# Designing a minibinder for a TfoX N-terminal domain

A surface that mixes exposed hydrophobic side chains with charges and flexible loops poses a chemical problem: a binder must cover the greasy parts without leaving polar groups buried and unpaired. The site considered here, on a TfoX N-terminal domain-containing protein from Actinomycetota, was such a surface, with methionines and aromatic rings on strands and loops, bordered by basic residues.

Target sequence: MDLPKHSDEAKERFRSLVTPAPGVEVRPMFGSVGAFVNGTMFAGLFGADVGVKLDEAGLEELRALPGSGPFGPEGRPMGGWLSLPAELDDTARSAWVDRARDHVATLPPKVRKPKRQAPRRPERA

Starting binder, a helical protein of 89 residues: MSKKERKRKRGLKKLRKLAKELKEFIKKTKNPEAIRVARILLQIASFYIDDPDNEDKEKAAKILKRYFRVLKEVSDKSPEVIKEAIKKA

Predicted structure:
Amino acid sequence: MDLPKHSDEAKERFRSLVTPAPGVEVRPMFGSVGAFVNGTMFAGLFGADVGVKLDEAGLEELRALPGSGPFGPEGRPMGGWLSLPAELDDTARSAWVDRARDHVATLPPKVRKPKRQAPRRPERA
Amino acid sequence: MSKKERKRKRGLKKLRKLAKELKEFIKKTKNPEAIRVARILLQIASFYIDDPDNEDKEKAAKILKRYFRVLKEVSDKSPEVIKEAIKKA
């Protein structure tokens, strides 16, 4: 696995790609940054790569662009994710990030309990 | 509860345990390169944890455990030795 580097400039640029909206957060992630809608990640920075989570139609369209590629650790790409071509300008990148947000926003929300002092037991039969 | 749902829950549990172990490793380890690699493994684990319908959590946990095992074996070595070991893992 090639080891990524996360410059402050790359993180600031990533943050600028995310359109502000209700329920949308950009959070630090162990030296990098990710974007979340209603608690579910739709875009992230891995090294210099901006990755987005899309439906099947979106993945097909993005894969057709030269310079797109797998997102995630080498040899173990994340299903449903692709990295954006480095050649795209920030307007085009932000449009793909918006599309990812809209896709993930239509998914069933993850069932999460509010954070508590004591962890809850997992559901059991 | 479906077989797929049980597998996702097992994978999620393994990834959360691994993330906890990586955080403890970072607290105890003095080598800056080893810390940097551990943070990268944490970031990867977090991507899988925060993608709730991902079907590959258990596989990701297995692979990340392998990288962490290698990292622990070389954690006192030079940055070049660490980078090469992780690249080949």

Nothing was measured, and every structure and outcome below came from computational prediction. All mutations were made in the binder. Each trial was built on, and compared with, the best design so far, called the current lead.

Trial 1. Y67V with K83R left computed binding essentially unchanged. On helix 3, valine still lay against the target's Met1, as tyrosine had, so that contact did not require a ring. On helix 4, arginine failed to keep the lysine's hold on target Leu3, and binder Ile44 and Ile86 stopped packing against Met1. These N-terminal contacts seemed dispensable, and the starting design remained the current lead.

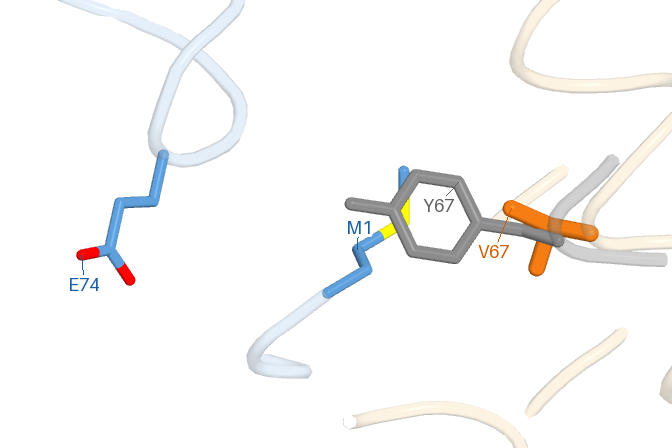
Y67V near target Met1 and Glu74, with the old side chain gray, the new one orange and target residues blue. Throughout, dashed lines are the polar contacts of just the one model drawn; the description keeps to bonds found in a majority of the models.

Trial 2. With D50V, N54Q and I63D, the binder was predicted to bind more tightly. On helix 3, Ile63 had merely rested against target Arg76, whereas aspartate formed a salt bridge with it. In the preceding loop, Asn54 had grazed target Gly79; the longer glutamine hydrogen-bonded to that residue's backbone and leaned on target Met78. Val50 touched target Met41 less than aspartate had, but removed a charge from beside a nonpolar side chain. Any of these could have contributed, and all were carried forward.

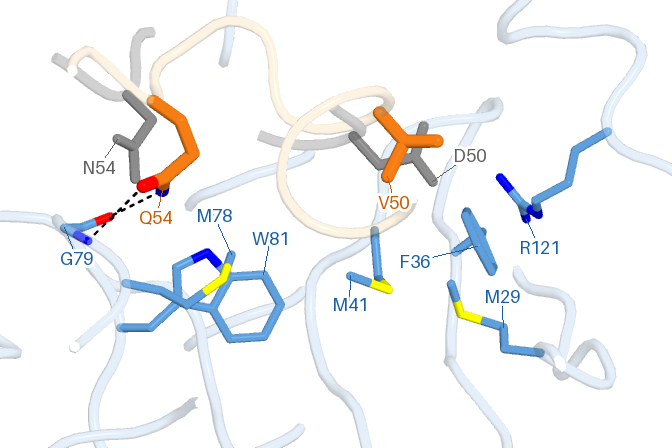
D50V and N54Q beside target Met41, Met78 and Gly79.

Trial 3. I40L and F47L, both on helix 2, were predicted to destabilize the complex severely. Ile40 had covered the target's Leu3 and Pro4, while Phe47 had nestled among its Met29, Met41, Phe71 and Met78. The variant had no reliable placement, so new contacts could not be read. Methionines mold well around an aromatic ring, and leucine may have filled that space poorly.

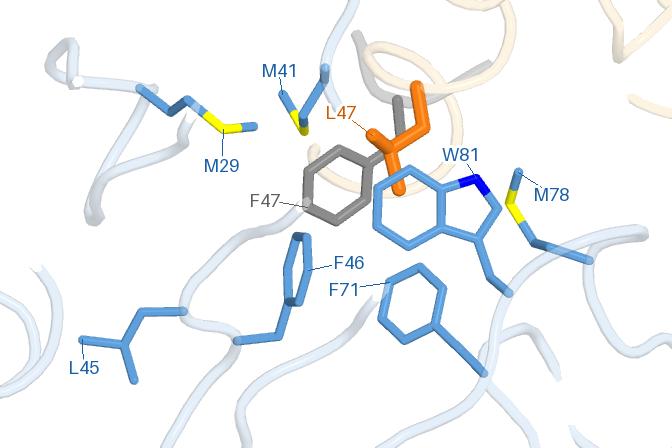
F47L among target Met29, Met41, Phe71 and Met78.

Trial 4. Computed binding fell steeply with R36M and F47G, and the binder's position became uncertain. On helix 2, Arg36 had donated a hydrogen bond to the backbone of target Pro4, which a methionine side chain cannot do. Glycine removed the ring at 47 altogether and probably also loosened the helix.

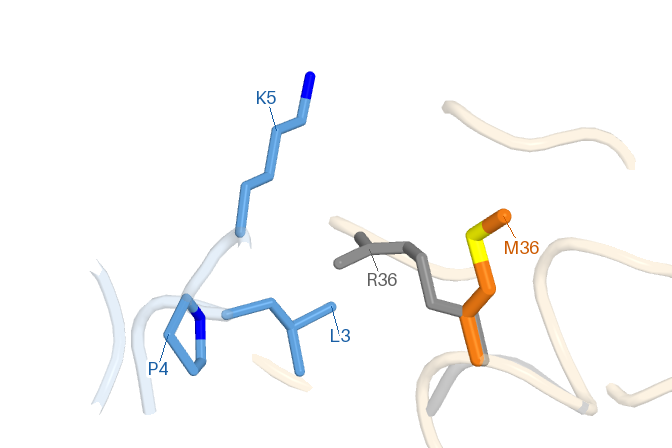
R36M near target Leu3, Pro4 and Lys5, with the variant laid onto the earlier design's pose.

Trial 5. R16N together with Y67M was expected to hurt binding. Position 16, on helix 1, had no lasting contact before or after, and Met67 still met target Met1. Elsewhere, binder Lys83 left target Leu3, and binder Ile86 lost its packing and backbone hydrogen bond with Met1. Similar packing losses had been harmless in trial 1, so the contacts did not fully explain the decline.

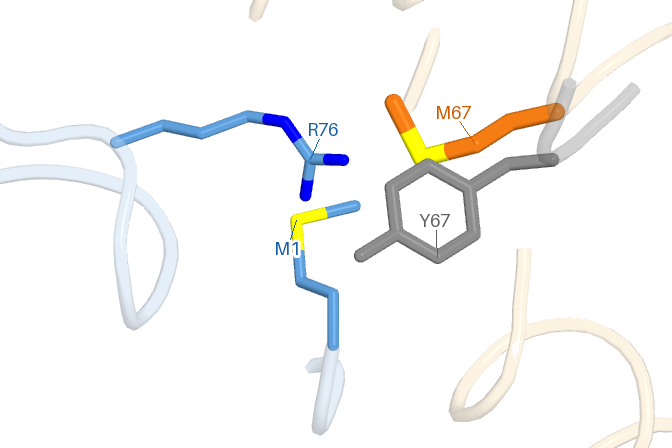
Y67M with target Met1 and Arg76.

Trial 6. The variant carrying Q43M and D51Y was predicted to bind far more weakly. Gln43, on helix 2, had hydrogen-bonded to the target's His6 and Leu45 backbone while touching its Phe30 and Phe46. Asp51, in the loop after that helix, had made a salt bridge with target Lys53 and a hydrogen bond with target Trp81. Both polar networks were disturbed at once, and no dependable arrangement emerged.

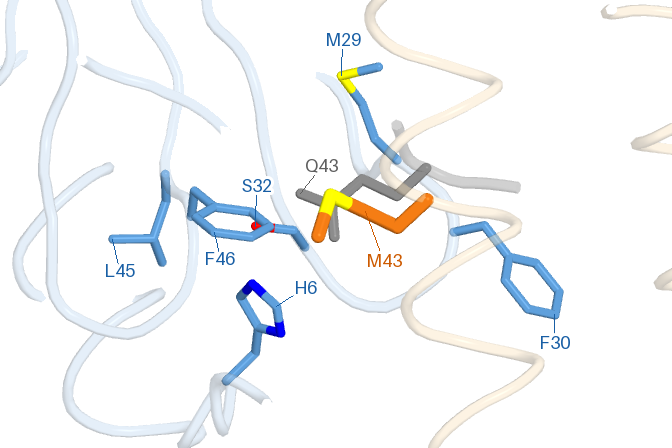
Q43M near target His6, Phe30, Leu45 and Phe46.

Trial 7. V50T and D51N sent computed binding sharply down, leaving the docking unresolved. Both mutations roughly preserved shape. Val50 had only brushed target Met41, so the likelier cause was the lost charge at 51: asparagine can hydrogen-bond but cannot form a salt bridge with target Lys53.

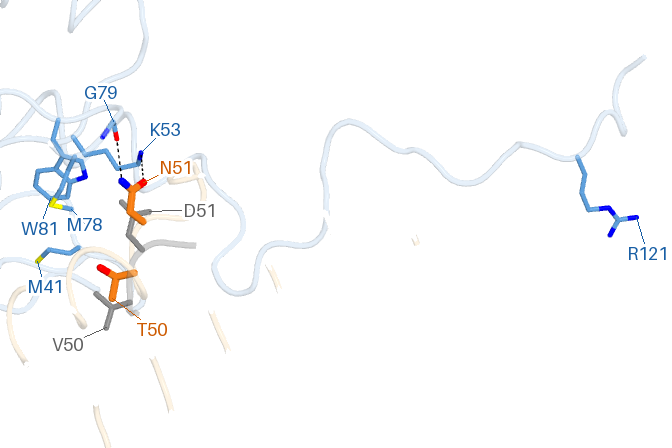
V50T and D51N near target Met41, Lys53 and Trp81.

Trial 8. V37T, I40A and Q43K were predicted to destabilize the complex. Thr37 and Ala40 gave up helix 2's nonpolar packing on target Leu3 and Pro4. Lys43 lay against target Gly31 and Phe46 without the glutamine's hydrogen bonds. The binder shifted, and its Arg36, Tyr67 and Lys83 also released the target's N-terminus, suggesting that this segment needed hydrophobic cover. The current lead was retained.

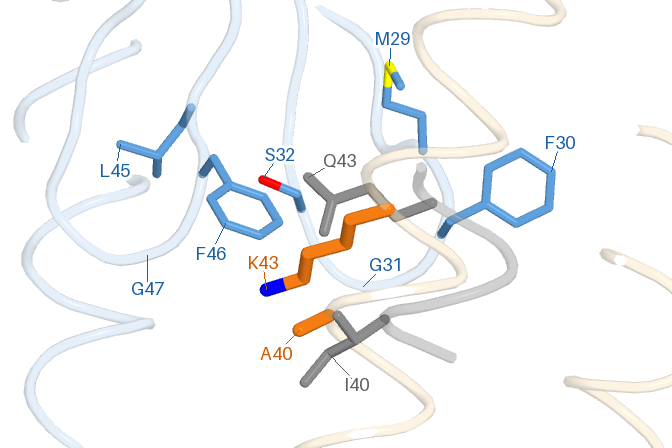
Q43K and I40A near target Phe30, Gly31 and Phe46.

Trial 9. With K23Y and Q43W, computed binding went down. Neither lysine nor tyrosine at 23, on helix 1, engaged the target consistently. Trp43 kept the contact with target Phe46 but made no hydrogen bonds. Although binder Arg36 gained packing on target Leu3, binder Ile44 came off target Phe46 and binder Gln54 off target Met78, as though the bulky indole had propped the surfaces apart.

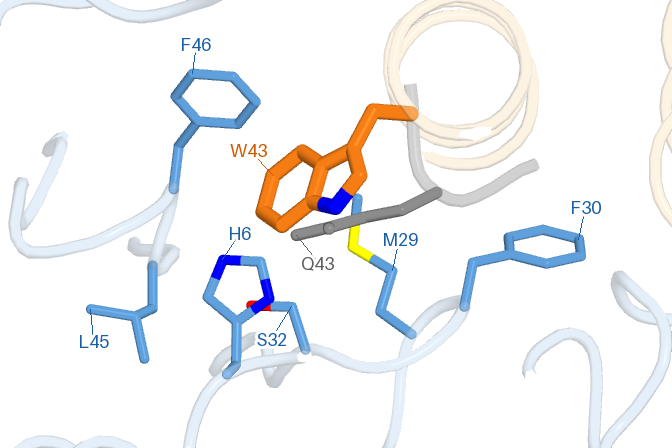
Q43W near target His6, Phe30 and Phe46.

Trial 10. V37I, L41N and D51W were expected to hurt greatly, and gave no trustworthy binding mode. On helix 2, Val37 had contacted target Leu3, and Leu41 had skimmed target Met1. Asparagine at 41 may have disturbed the binder's own packing, while tryptophan at 51 could not supply the charge that had paired with target Lys53.

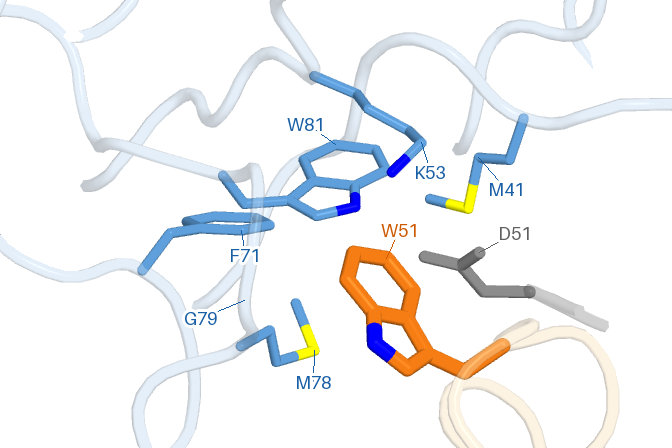
D51W near target Met41, Lys53 and Trp81.

Trial 11. Pairing L42I with D51W was also predicted to weaken binding drastically, again without a clear placement. Leu42, on helix 2, had rested on target Phe30, and isoleucine kept its size and hydrophobicity. The mutation shared with trial 10 was therefore the stronger suspect, though it was never tested alone.

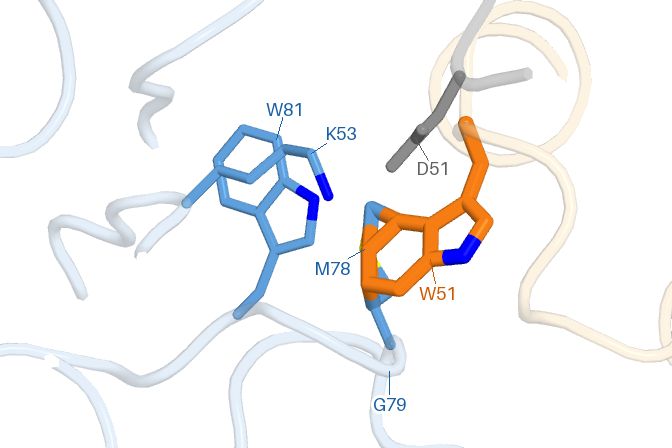
D51W beside target Lys53, Met78, Gly79 and Trp81.

Trial 12. R36H and F47V brought a large drop in computed binding, and the complex was poorly defined. Histidine was probably too short to reach the backbone of target Pro4 as arginine had. Valine, like leucine and glycine before it, offered less surface than phenylalanine to the target's methionine-rich pocket.

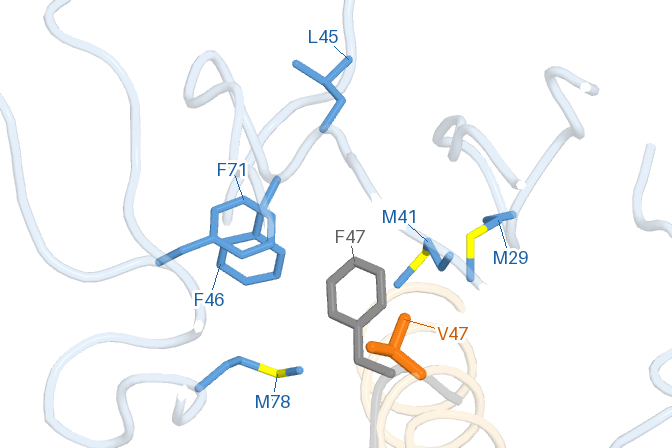
F47V among target Met29, Met41, Phe71 and Met78, superimposed on the earlier design's pose.

Trial 13. The binder with R36V, L41M and F47W was predicted to bind more weakly, and its position was doubtful. Val36 could not replace the side-chain hydrogen bond to target Pro4, while Met41 of the binder took over a marginal contact position. Tryptophan kept an aromatic ring at 47, but a larger one. The pocket may have been selective for size as well, although the accompanying mutations clouded that inference.

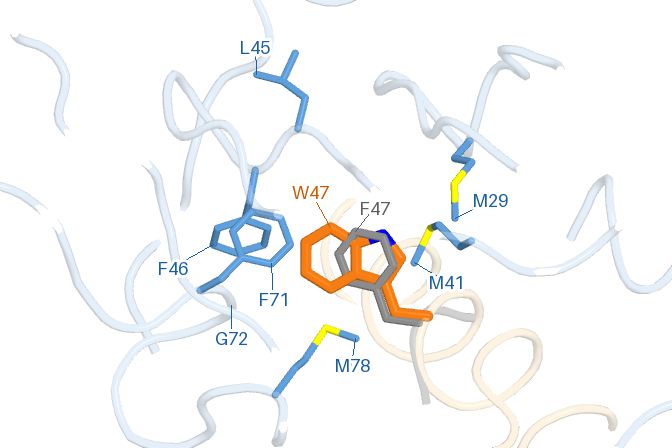
F47W with target Met29, Met41, Phe46, Phe71 and Met78.

Trial 14. Computed binding declined with D51Y and Q54W, and no convincing complex was obtained. Large rings replaced the loop residues that had bonded to target Lys53, Trp81 and the Gly79 backbone. This patch appeared to favor well-placed polar groups over added bulk.

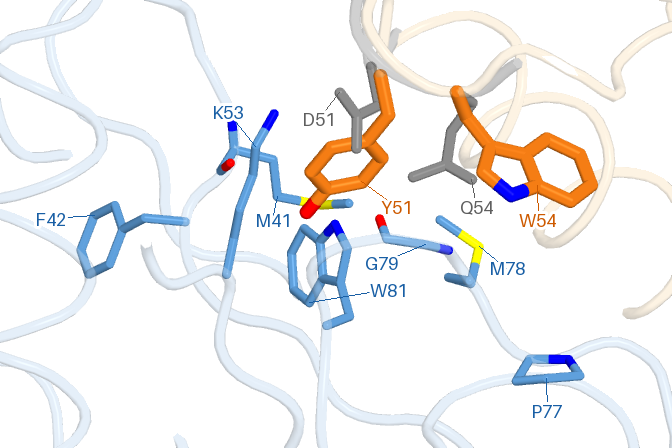
D51Y and Q54W near target Lys53, Met78, Gly79 and Trp81, overlaid on the earlier design's pose.

Trial 15. K23P, L42D and D53L were predicted to destabilize the complex heavily, leaving its geometry uncertain. Proline may have kinked helix 1, and Asp42 put a charge where leucine had met target Phe30. In the loop, leucine removed the salt bridge between binder Asp53 and target Lys53. Any of these could have been responsible.

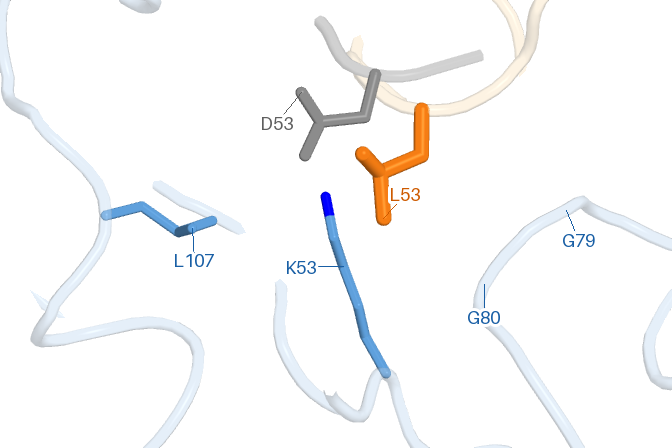
D53L near target Lys53, Gly79 and Gly80, with the variant placed on the earlier design's pose.

Trial 16. K59E with A60V was expected to help. Neither helix 3 position had held a steady contact in the current lead. Now Val60 packed against target Arg76, and Glu59 lightly touched it, although binder Lys83 slipped off target Leu3. Arginine offers both a nonpolar stem and a positive tip, so extra packing and a more acidic neighborhood plausibly suited it. This variant became the current lead.

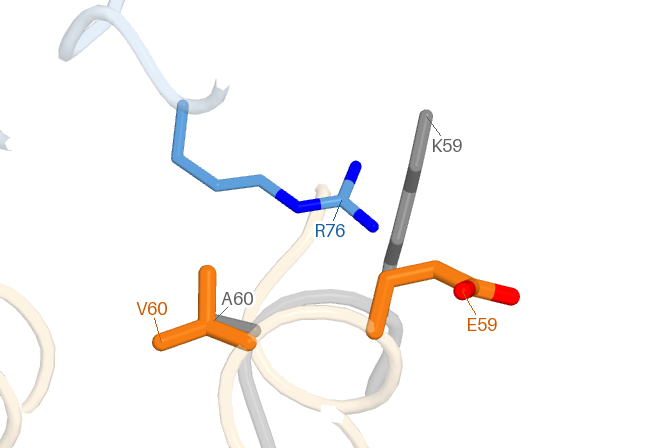
K59E and A60V beside target Arg76.

Trial 17. With L42G and Q43A, computed binding went up. The glutamine's hydrogen bonds to the target's His6 and Leu45 backbone disappeared, and both small residues only skimmed the target. Target Phe30, however, traded binder Leu42 and Ser46 for Ala19, Leu22 and Ile26 on helix 1. Trimming helix 2 apparently opened a hydrophobic recess for that ring. Both mutations were kept.

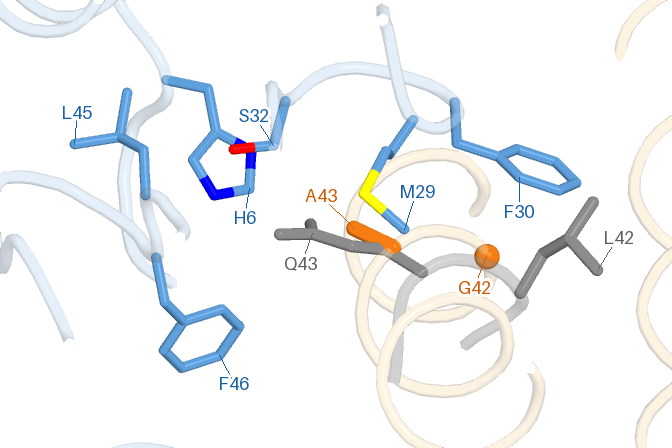
Q43A and L42G near target His6, Met29, Phe30 and Ser32.

Trial 18. I40L and A43T were predicted to stabilize the complex. Leu40 kept the contacts with target Leu3 and Pro4 and also reached target Phe46. Where alanine had made only glancing contact, Thr43 hydrogen-bonded to the backbone of target Met29 and Gly31 and sat against target Ser32. Binder Arg36 gained a hydrogen bond to the target's Leu3 backbone, while binder Ile86 and Lys87 lost theirs to Met1. Both mutations were adopted, and the tolerance of I40L here pointed to F47L as the likelier problem in trial 3.

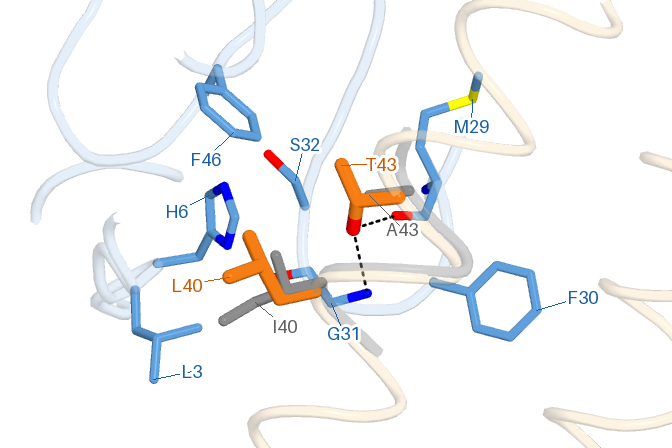
I40L and A43T with target Leu3, Met29, Gly31, Ser32 and Phe46.

The design from trial 18 was the best overall, with a confidently modelled interface and much tighter predicted binding than the start. It carried I40L, L42G, Q43T, D50V, N54Q, K59E, A60V and I63D.

Final sequence: MSKKERKRKRGLKKLRKLAKELKEFIKKTKNPEAIRVARLLGTIASFYIVDPDQEDKEEVAKDLKRYFRVLKEVSDKSPEVIKEAIKKA

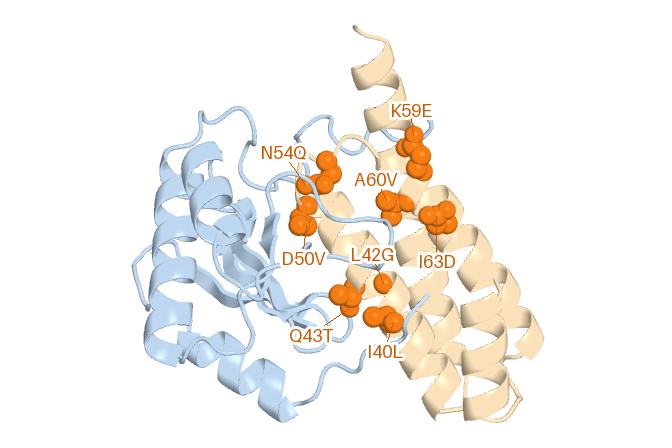
The whole final complex, with the target pale blue, the binder pale orange and side chains that differ from the start as orange spheres.

For this target, the predictions favored phenylalanine at binder position 47, set among target Met29, Met41, Phe46, Phe71 and Met78, and aspartate at 51, paired with target Lys53 and Trp81. Every variant that replaced either lost ground, though always alongside other mutations. Nearby, the best design placed Val50 against the nonpolar patch, Asp53 against target Lys53, and Gln54 on the target's Gly79 backbone.

The predictions also favored acidic residues at binder positions 59 and 63, with valine at 60, around target Arg76. Glycine at 42 appeared to let target Phe30 reach helix 1, and a small hydrogen-bonding threonine suited 43. Nonpolar residues at 37 and 40, with arginine at 36, held target Leu3 and Pro4, while contacts with target Met1 seemed less essential. The changes to avoid, on this computed evidence, were resizing the ring at 47, neutralizing 51, putting long or bulky side chains at 43, and stripping the hydrophobic cover from target Leu3.